# Refining a minibinder against a Helicobacter protein

The target is a dihydroneopterin aldolase/epimerase domain-containing protein from Helicobacter.

Target sequence: MPQSYEIVLENLSTQVIIGTLPSERERAQRVRIEAYICYERDGEAFLDYAQVRESIITHLQQARYYLLEEACDGVVAMLCARFPLITKLTLTLKKPDIFQDCCVGIRKSYP

Starting binder sequence: DADEEEAERRVDALLEETGDAESAFRVLEAIGRGLEVTPARIEVFRTAFRNSRGPREQLIYFAIHLLSARRALLRRRARRQ

Backbone model:
């Protein structure tokens, strides 16, 4: 019987171009990333959390998304494409530096 | 990697054949259903494609997934024999 596991990625940060404001298109800003990724292990196959982490960072840095919703959709699609063992995931992307009194973000779940 | 390069070739050929990204996406959907990809999984790629400013890249991610799904299906069928 396959075994189910969940990767927990918390407090991941990177600098990316994201947003629609002129200043956001010109200067990278910090994005905070949380991901909870379920997978099933069948035999020796497993989901390498270091590769997952690197893929998320590289994708966001290259894509230069405009909307957090767009970024969530794109990261989830990229993860499902590159890591077929994923069965369920929740991704949160936050812009911690745009308001002085809160940290806002968008969360997307699959399925 | 090899799947990304193959997916890119197939997507570019499909875009040339169909003439537009929406038609190309519908072909990939049909292929996915034939490979037993779940509706929830297909919806991931549909949402990214629909909401993307870069439809070619989203088609490539879908194609990458379909290549791995085909291998998985063929392996399952080989084991049953």
């Amino acid at each position: 019987m396959p075994q189910s596991y969940e990767i927990v990625l918390e407090n991941l940060s990177t600098q990316v171009i994201i947003g629609t404001l002129p200043s956001e298109r010109e200067r990278a800003q910090r994005v905070r990333i949380e991901a909870y990724i379920c997978y099933e292990r069948d035999g020796e196959a497993f989901l390498d959390y270091a590769q997952v982490r690197e893929s998320i960072i590289t994708h966001l840095q290259q894509a230069r998304y405009y909307l957090l919703e767009e970024a969530c959709d794109g990261v989830v699609a990229m993860l499902c494409a590159r890591f077929p063992l994923i069965t369920k995931l929740t991704l949160t992307l936050k812009k911690p530096d745009i308001f002085q009194d809160c940290c806002v973000g968008i969360r997307k779940s699959y399925p | 990697d090899a799947d990304e390069e193959e997916a890119e070739r197939r997507v570019d050929a499909l875009l040339e054949e169909t003439g537009d990204a929406e038609s190309a996406f519908r072909v990939l959907e049909a292929i996915g259903r034939g490979l037993e990809v779940t509706p929830a999984r297909i919806e991931v790629f549909r949402t990214a494609f629909r909401n993307s400013r870069g439809p070619r890249e989203q088609l490539i991610y879908f194609a990458i997934h379909l290549l791995s799904a085909r291998r998985a299906l063929l392996r399952r069928r080989a084991r049953r024999q």

All structures and binding effects described here are inferred by computation rather than measured.

## T47I/A48L

Problem: Briefly, what is T47I/A48L predicted to do to binding?

Solution: Impair it greatly. Binder T47 and A48, in helix 3, rest against target D73, but with larger hydrophobic residues there, no reliable binding arrangement emerges. They may crowd the acidic side chain. The starting design remains the reference, the best design so far, on which the next mutant is built.

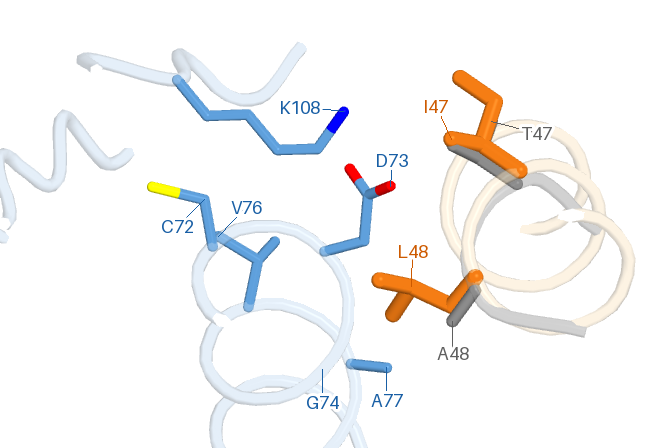
T47I/A48L laid onto the reference pose near target D73, V76 and A77, with old side chains gray, new ones orange and target residues blue. Dashes in these pictures mark polar contacts in a single prediction; the text counts only contacts that most of the models share.

## G54Q/E57L

Problem: Would the G54Q/E57L mutant outcompete the reference for the target?

Solution: Yes, it is predicted to. Binder G54, in a loop, has no stable contact, whereas Q54 hydrogen-bonds to the backbone of target A63. Binder position 57, in helix 4, only grazes target H59 before and after. The binder's R53 backbone also gains a hydrogen bond to target E70, and its H65 meets target A81. Glutamine's reach may help, though its effect is not isolated. Both substitutions are carried forward.

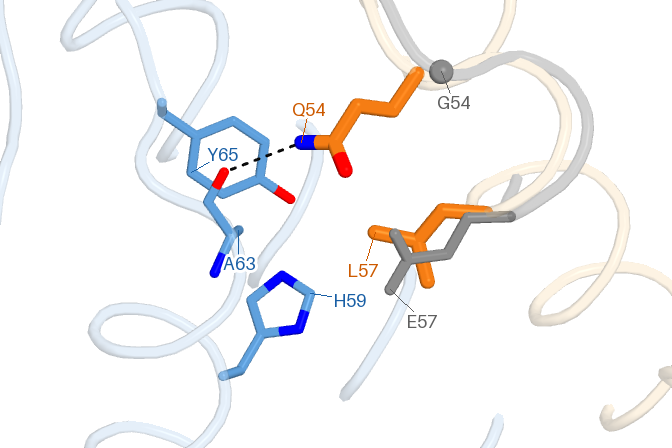
G54Q/E57L with target H59, A63 and Y65.

## E4P/A48S

Problem: Should I expect E4P/A48S to leave binding intact, or change it?

Solution: Expect a change for the worse. Binder E4 forms a salt bridge with target R82, which P4 loses, and proline may also disturb helix 1. Binder S48 touches target D73 as alanine does. Neither substitution is kept.

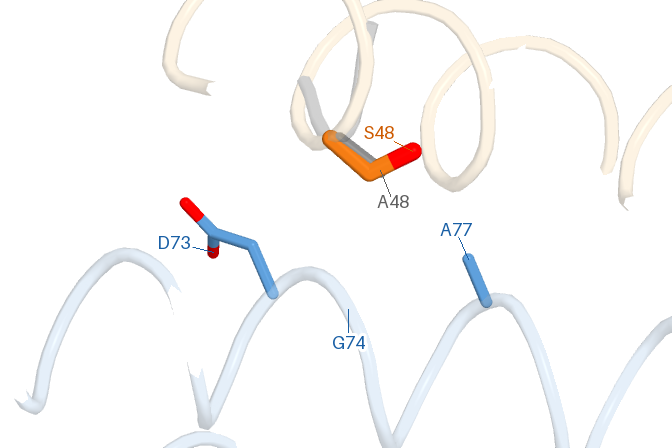
A48S with target D73, G74 and A77.

## S52G/S68Q

Problem: Could S52G/S68Q give the binder a tighter hold on the target?

Solution: No, the predicted hold is looser. Binder position 52 skims target E70 either way, and binder Q68 lies against target P84, which serine scarcely reaches. However, binder N51 loses its hydrogen bond to target D73, perhaps because glycine loosens the adjoining loop. The reference stands.

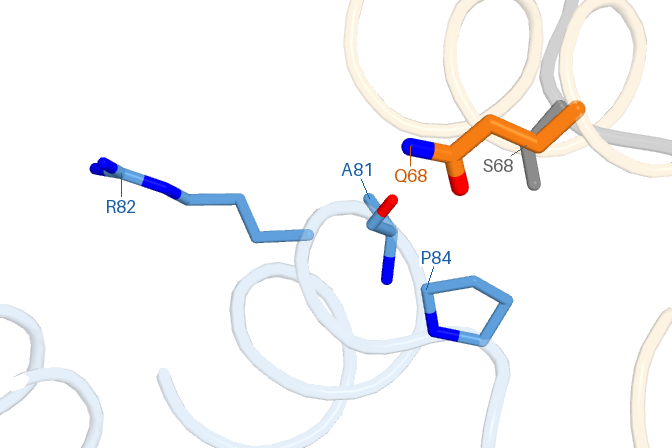
S68Q with target A81, R82 and P84.

## Q54L/Y61K

Problem: How does Q54L/Y61K alter the interaction between binder and target?

Solution: The modelled interaction is greatly diminished. Binder Y61, in helix 4, lies against target H59, M78 and A81 and hydrogen-bonds to target H59 and R82. The mutant cannot be placed with confidence. Lysine's charge may suit this partly nonpolar patch poorly, and leucine cannot reproduce binder Q54's hydrogen bond to target A63. Both are discarded.

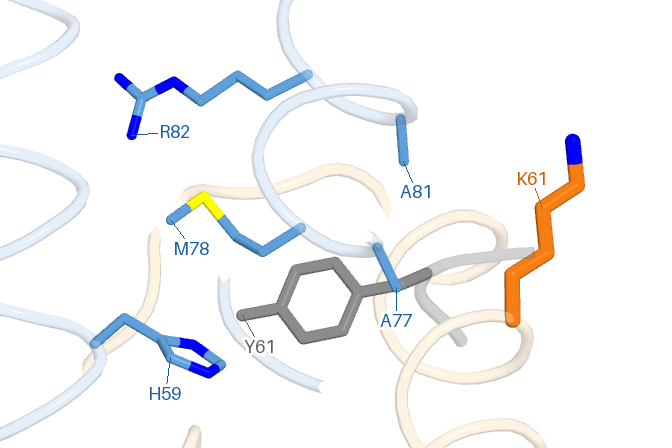
Y61K with target H59, M78, A81 and R82.

## V44H/T47V

Problem: In brief, what is the predicted effect of V44H/T47V on binding?

Solution: It impairs it severely. Binder V44 nestles among target V76, A77, C80 and Y110, while binder T47 touches target D73. The mutant yields no dependable pose. Histidine is plausibly too large and polar for valine's hydrophobic niche, although T47V may contribute. Neither is retained.

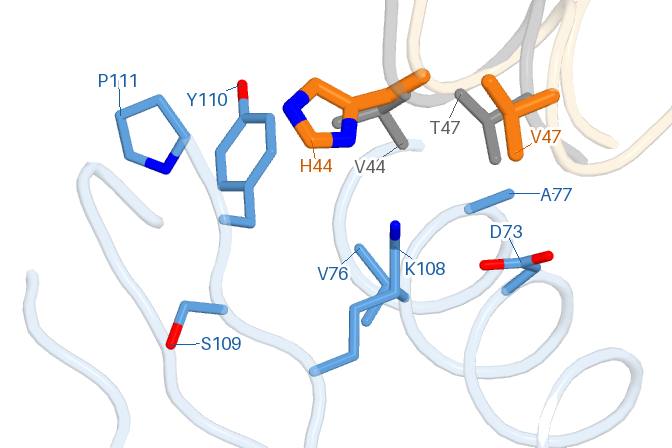
V44H/T47V with target D73, V76, A77 and Y110.

## R41H/L57W

Problem: Would R41H/L57W outcompete the reference?

Solution: No, it is predicted to lose by a wide margin. Binder R41, in helix 3, lies along target C80 and Y110 and hydrogen-bonds to target Y110 and the backbone of target C80 and I86. Histidine keeps only the Y110 bond, probably for lack of reach. Binder W57 finds target Q62, but binder F45 and Y61 lose contact with target C80 and A81, respectively. The reference stays.

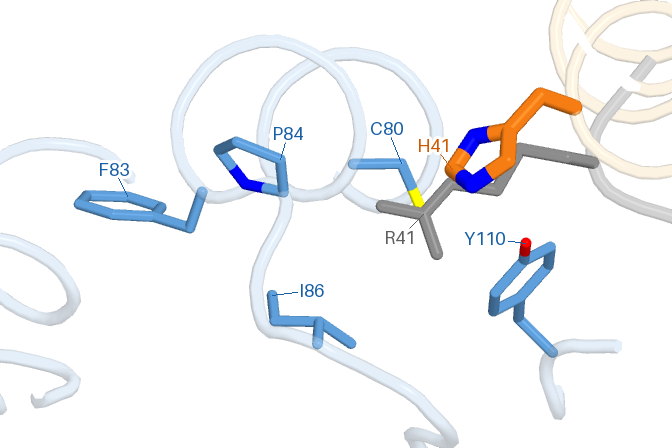
R41H with target C80, I86 and Y110.

## A48S/Y61G

Problem: Should I expect binding to stay the same with A48S/Y61G?

Solution: No, expect it to become much worse. Binder G61 barely reaches target A81, giving up tyrosine's packing and hydrogen bonds and probably leaving target M78 uncovered. Binder S48 still touches target D73. New contacts from binder S52 to target E70, and from binder L57 to target A63 and Y65, do not compensate. The mutant is dropped.

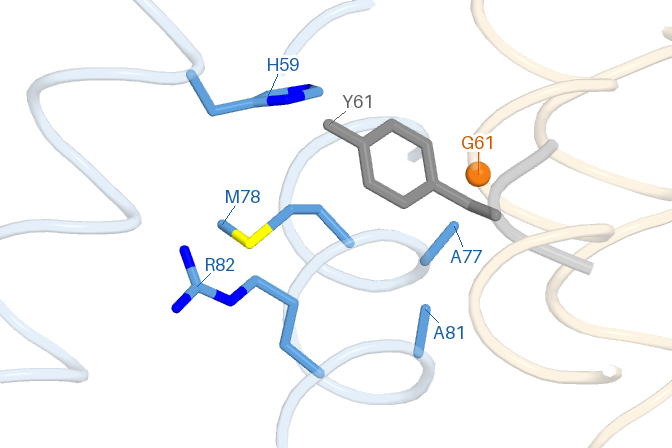
Y61G with target H59, M78, A81 and R82.

## H65M/S68I

Problem: Could H65M/S68I tighten the binder's hold?

Solution: No, the computed hold is far looser. In helix 4, binder H65 hydrogen-bonds to the backbone of target C80 and touches target A81, while binder S68 brushes target P84. The mutant has no convincing placement. Methionine cannot donate histidine's hydrogen bond, which may be part of the reason. The reference is unchanged.

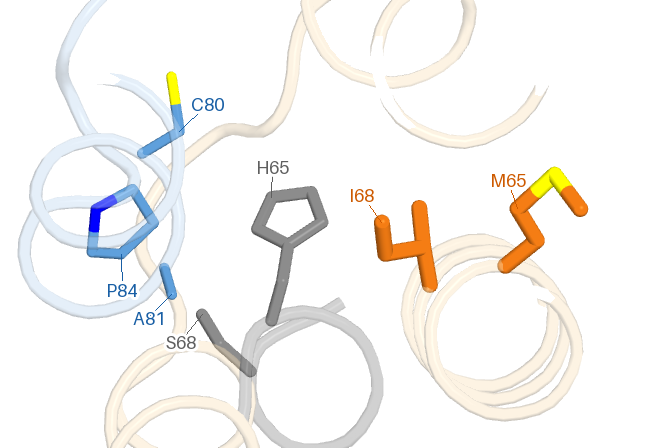
H65M/S68I laid onto the reference pose, with target C80, A81 and P84.

## E4Q/R41I

Problem: How does E4Q/R41I alter the interaction?

Solution: The predicted interaction is sharply diminished. Binder Q4 makes a hydrogen bond to target R82 in place of a salt bridge. Binder I41 still lies against target C80 and Y110 but makes none of arginine's hydrogen bonds, and binder V44 loses target C80. Both charged side chains may matter, and neither substitution is kept.

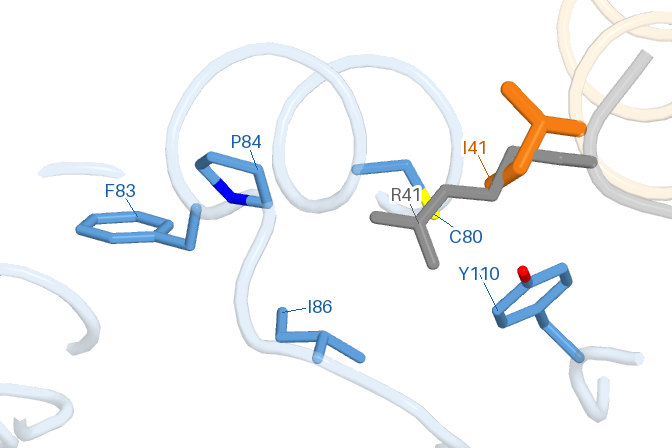
R41I with target C80, I86 and Y110.

## V27T/Y61L

Problem: Briefly, what does V27T/Y61L do to predicted binding?

Solution: It improves it. Binder L61 gives up tyrosine's hydrogen bonds and settles against target A77 and M78. Binder L57 now rests on target H59 and A63, and binder S52 hydrogen-bonds to target E70. A smaller hydrophobic residue may cover the patch while letting its neighbours seat better. Binder position 27, in helix 2, has no lasting target contact either way, though an indirect contribution is possible. Both substitutions enter the reference.

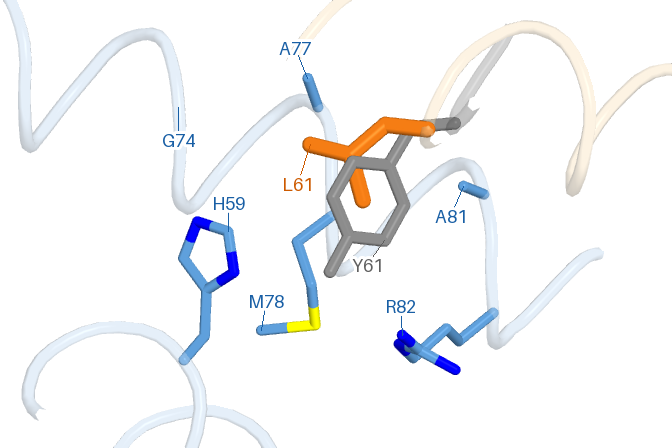
Y61L with target H59, A77, M78 and A81.

## R41M/A48D

Problem: Would R41M/A48D win the target from the reference?

Solution: No, it would be expected to lose. Binder M41 preserves packing with target C80 and Y110 but loses arginine's hydrogen bonds, which now include the backbone of target F83. Binder position 48 shifts from target D73 to A77, possibly because the two aspartates repel. Despite some added packing elsewhere, binder S52 and R53 lose their hydrogen bonds to target E70. The reference stands.

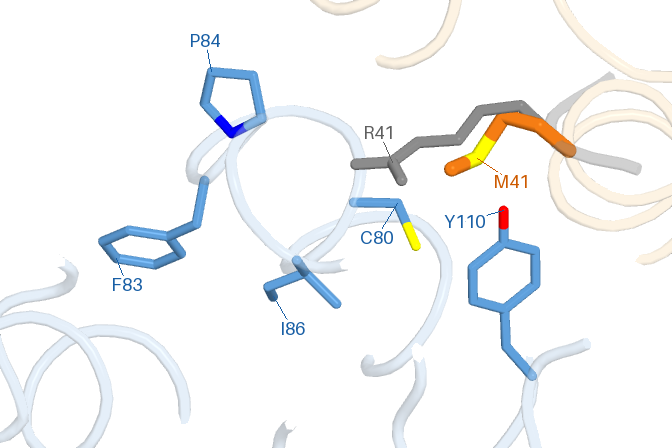
R41M with target C80, F83, I86 and Y110.

## R41E/L57S

Problem: Should I expect R41E/L57S to preserve binding, or change it?

Solution: Expect it to worsen. Binder E41 only grazes target Y110, and its carboxylate cannot donate hydrogen bonds to backbone carbonyls as arginine can. Binder S57 gives up leucine's contacts with target H59, A63 and Y65. Hydrogen bonds from binder S52 and Q58 to target E70 and Y65 also disappear. Both substitutions are set aside.

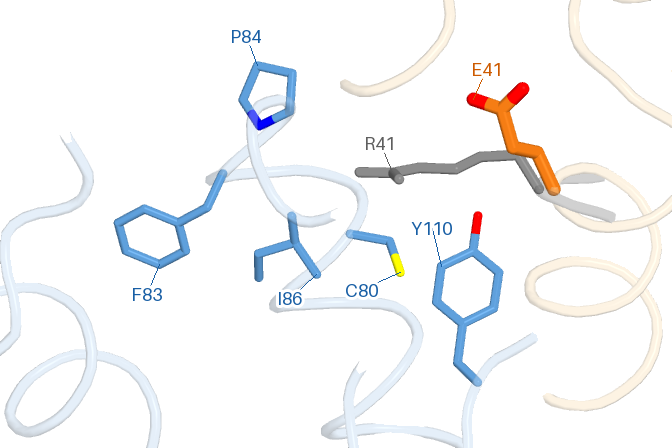
R41E with target C80, F83, I86 and Y110.

## E4N/F45Q

Problem: Could E4N/F45Q give the binder a firmer grip?

Solution: No, the modelled grip is looser. Binder N4 trades the salt bridge to target R82 for a hydrogen bond. Binder F45, in helix 3, covers target A77, C80 and A81, whereas glutamine engages only A77, adding a bond to its backbone. Binder L61 and I64 also lose packing, so thinner hydrophobic coverage is a plausible cause. Neither substitution is retained.

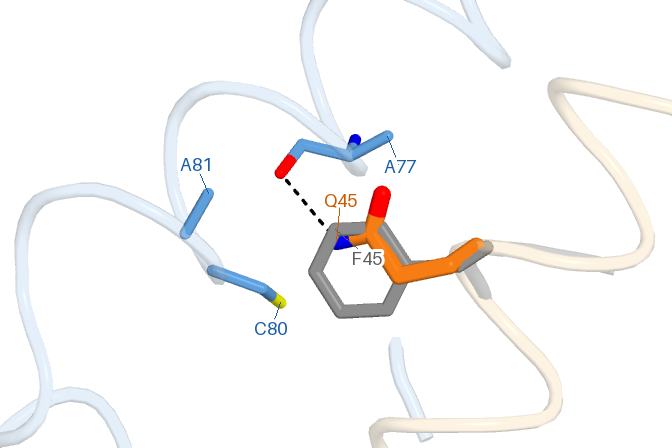
F45Q with target A77, C80 and A81.

## F45Y/L61E

Problem: How does F45Y/L61E affect the interaction?

Solution: The computed interaction is diminished. Binder Y45 gains a hydrogen bond to the backbone of target A81 but leaves target C80. Binder E61 keeps target M78 and forms a salt bridge with target R82, but leaves target A77. Binder R41 and H65 lose hydrogen bonds to target Y110 and C80, respectively. The new polar contacts apparently do not repay these losses, and the reference stays.

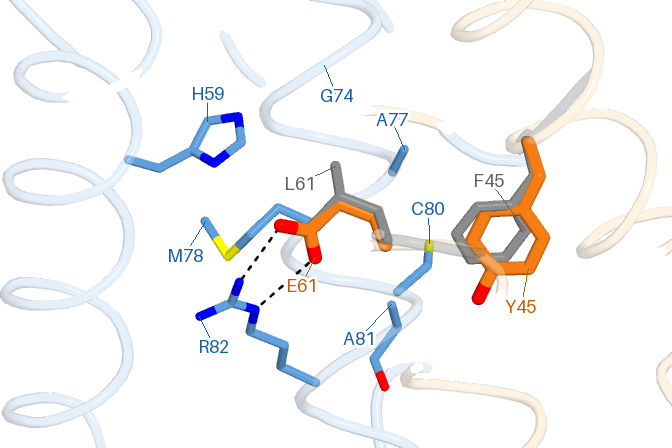
F45Y/L61E with target A77, M78, C80, A81 and R82.

## R41H/L57D

Problem: In short, what is R41H/L57D expected to do to binding?

Solution: Impair it greatly. Binder H41 keeps its packing against target C80 and Y110 and the Y110 hydrogen bond, but again misses the target backbone. Binder D57 loses leucine's contacts with target H59, A63 and Y65, and binder S52 and Q58 lose their hydrogen bonds. Both ends of the interface seem to suffer, and the mutant is discarded.

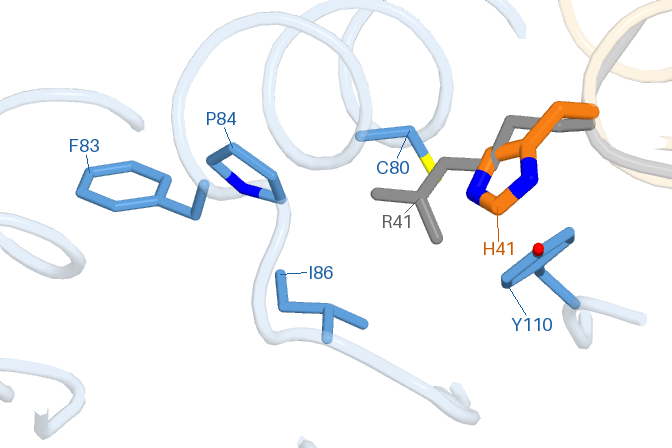
R41H with target C80, F83, I86 and Y110.

## E4Y/H65I

Problem: Would E4Y/H65I outcompete the reference for the target?

Solution: No, it is predicted to lose heavily. Binder Y4 finds nothing to replace the salt bridge with target R82. Binder I65 still touches target A81 but cannot hydrogen-bond to target C80. Binder R41 also stops packing against target C80 and Y110, suggesting that the disturbance spreads. Neither substitution is kept.

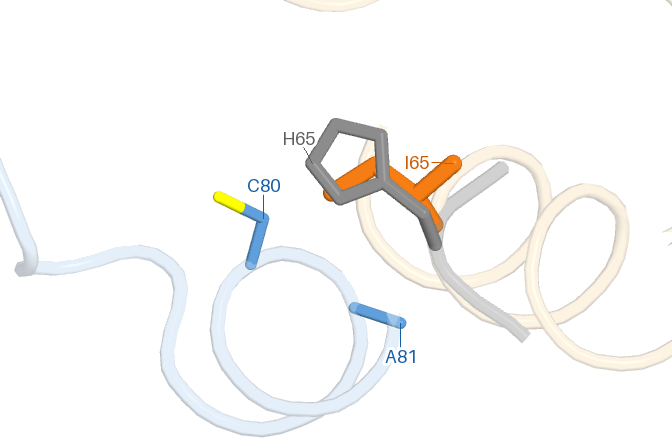
H65I with target C80 and A81.

## R41W/H65I

Problem: Should I expect R41W/H65I to leave binding intact?

Solution: No, expect a large change for the worse. The binder adopts a different pose, in which neither its W41 nor its I65 keeps a stable target contact. The original side chains both hydrogen-bond to the backbone of target C80, so replacing them together plausibly removes an anchor. The reference is unchanged.

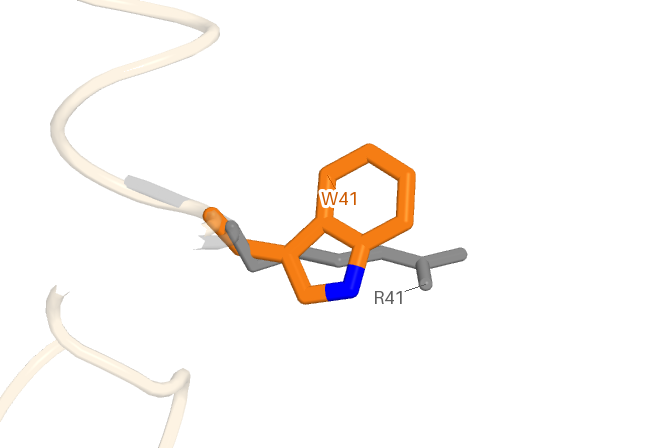
R41W with the old binder laid onto the new pose, and no target residue close enough to be drawn.

## The final design: V27T/G54Q/E57L/Y61L

The best design combines G54Q/E57L with V27T/Y61L. It is predicted to bind far better than the start, with a confidently modelled interface.

Final binder sequence: DADEEEAERRVDALLEETGDAESAFRTLEAIGRGLEVTPARIEVFRTAFRNSRQPRLQLILFAIHLLSARRALLRRRARRQ

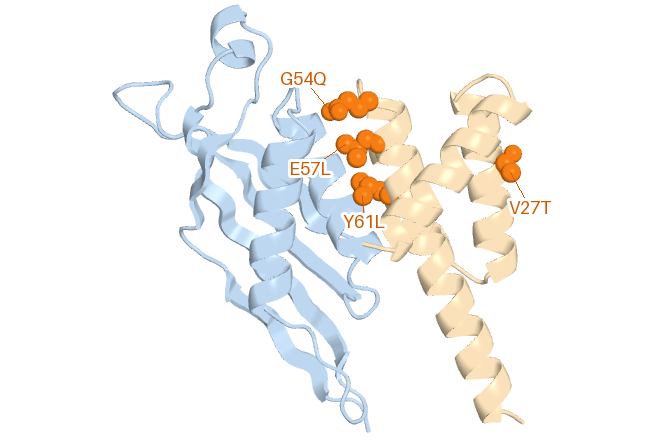
The whole final complex, with the target pale blue, the binder pale orange and the V27T/G54Q/E57L/Y61L side chains as orange spheres.

## What this target wants from a binder

The predictions favor a hydrophobic centre, with binder V44, F45, L61 and I64 covering the target helix that carries V76, A77, M78, C80 and A81. Beside it, they favor hydrogen-bond donors that reach the target backbone: binder R41 for target C80, F83 and I86, and binder H65 for target C80.

At the edges, they favor an acidic binder E4 facing target R82, a small binder A48 against target D73, and binder L57 over target H59, A63 and Y65. Polar binder residues N51 to Q54 and Q58 add hydrogen bonds to target D73, E70, A63 and Y65.

In the binder, they disfavor replacing R41, putting nonpolar residues at 65, adding polarity at 44 or 45, and placing glycine or a charge at 61. Because the substitutions come in pairs, each single-position preference remains an inference.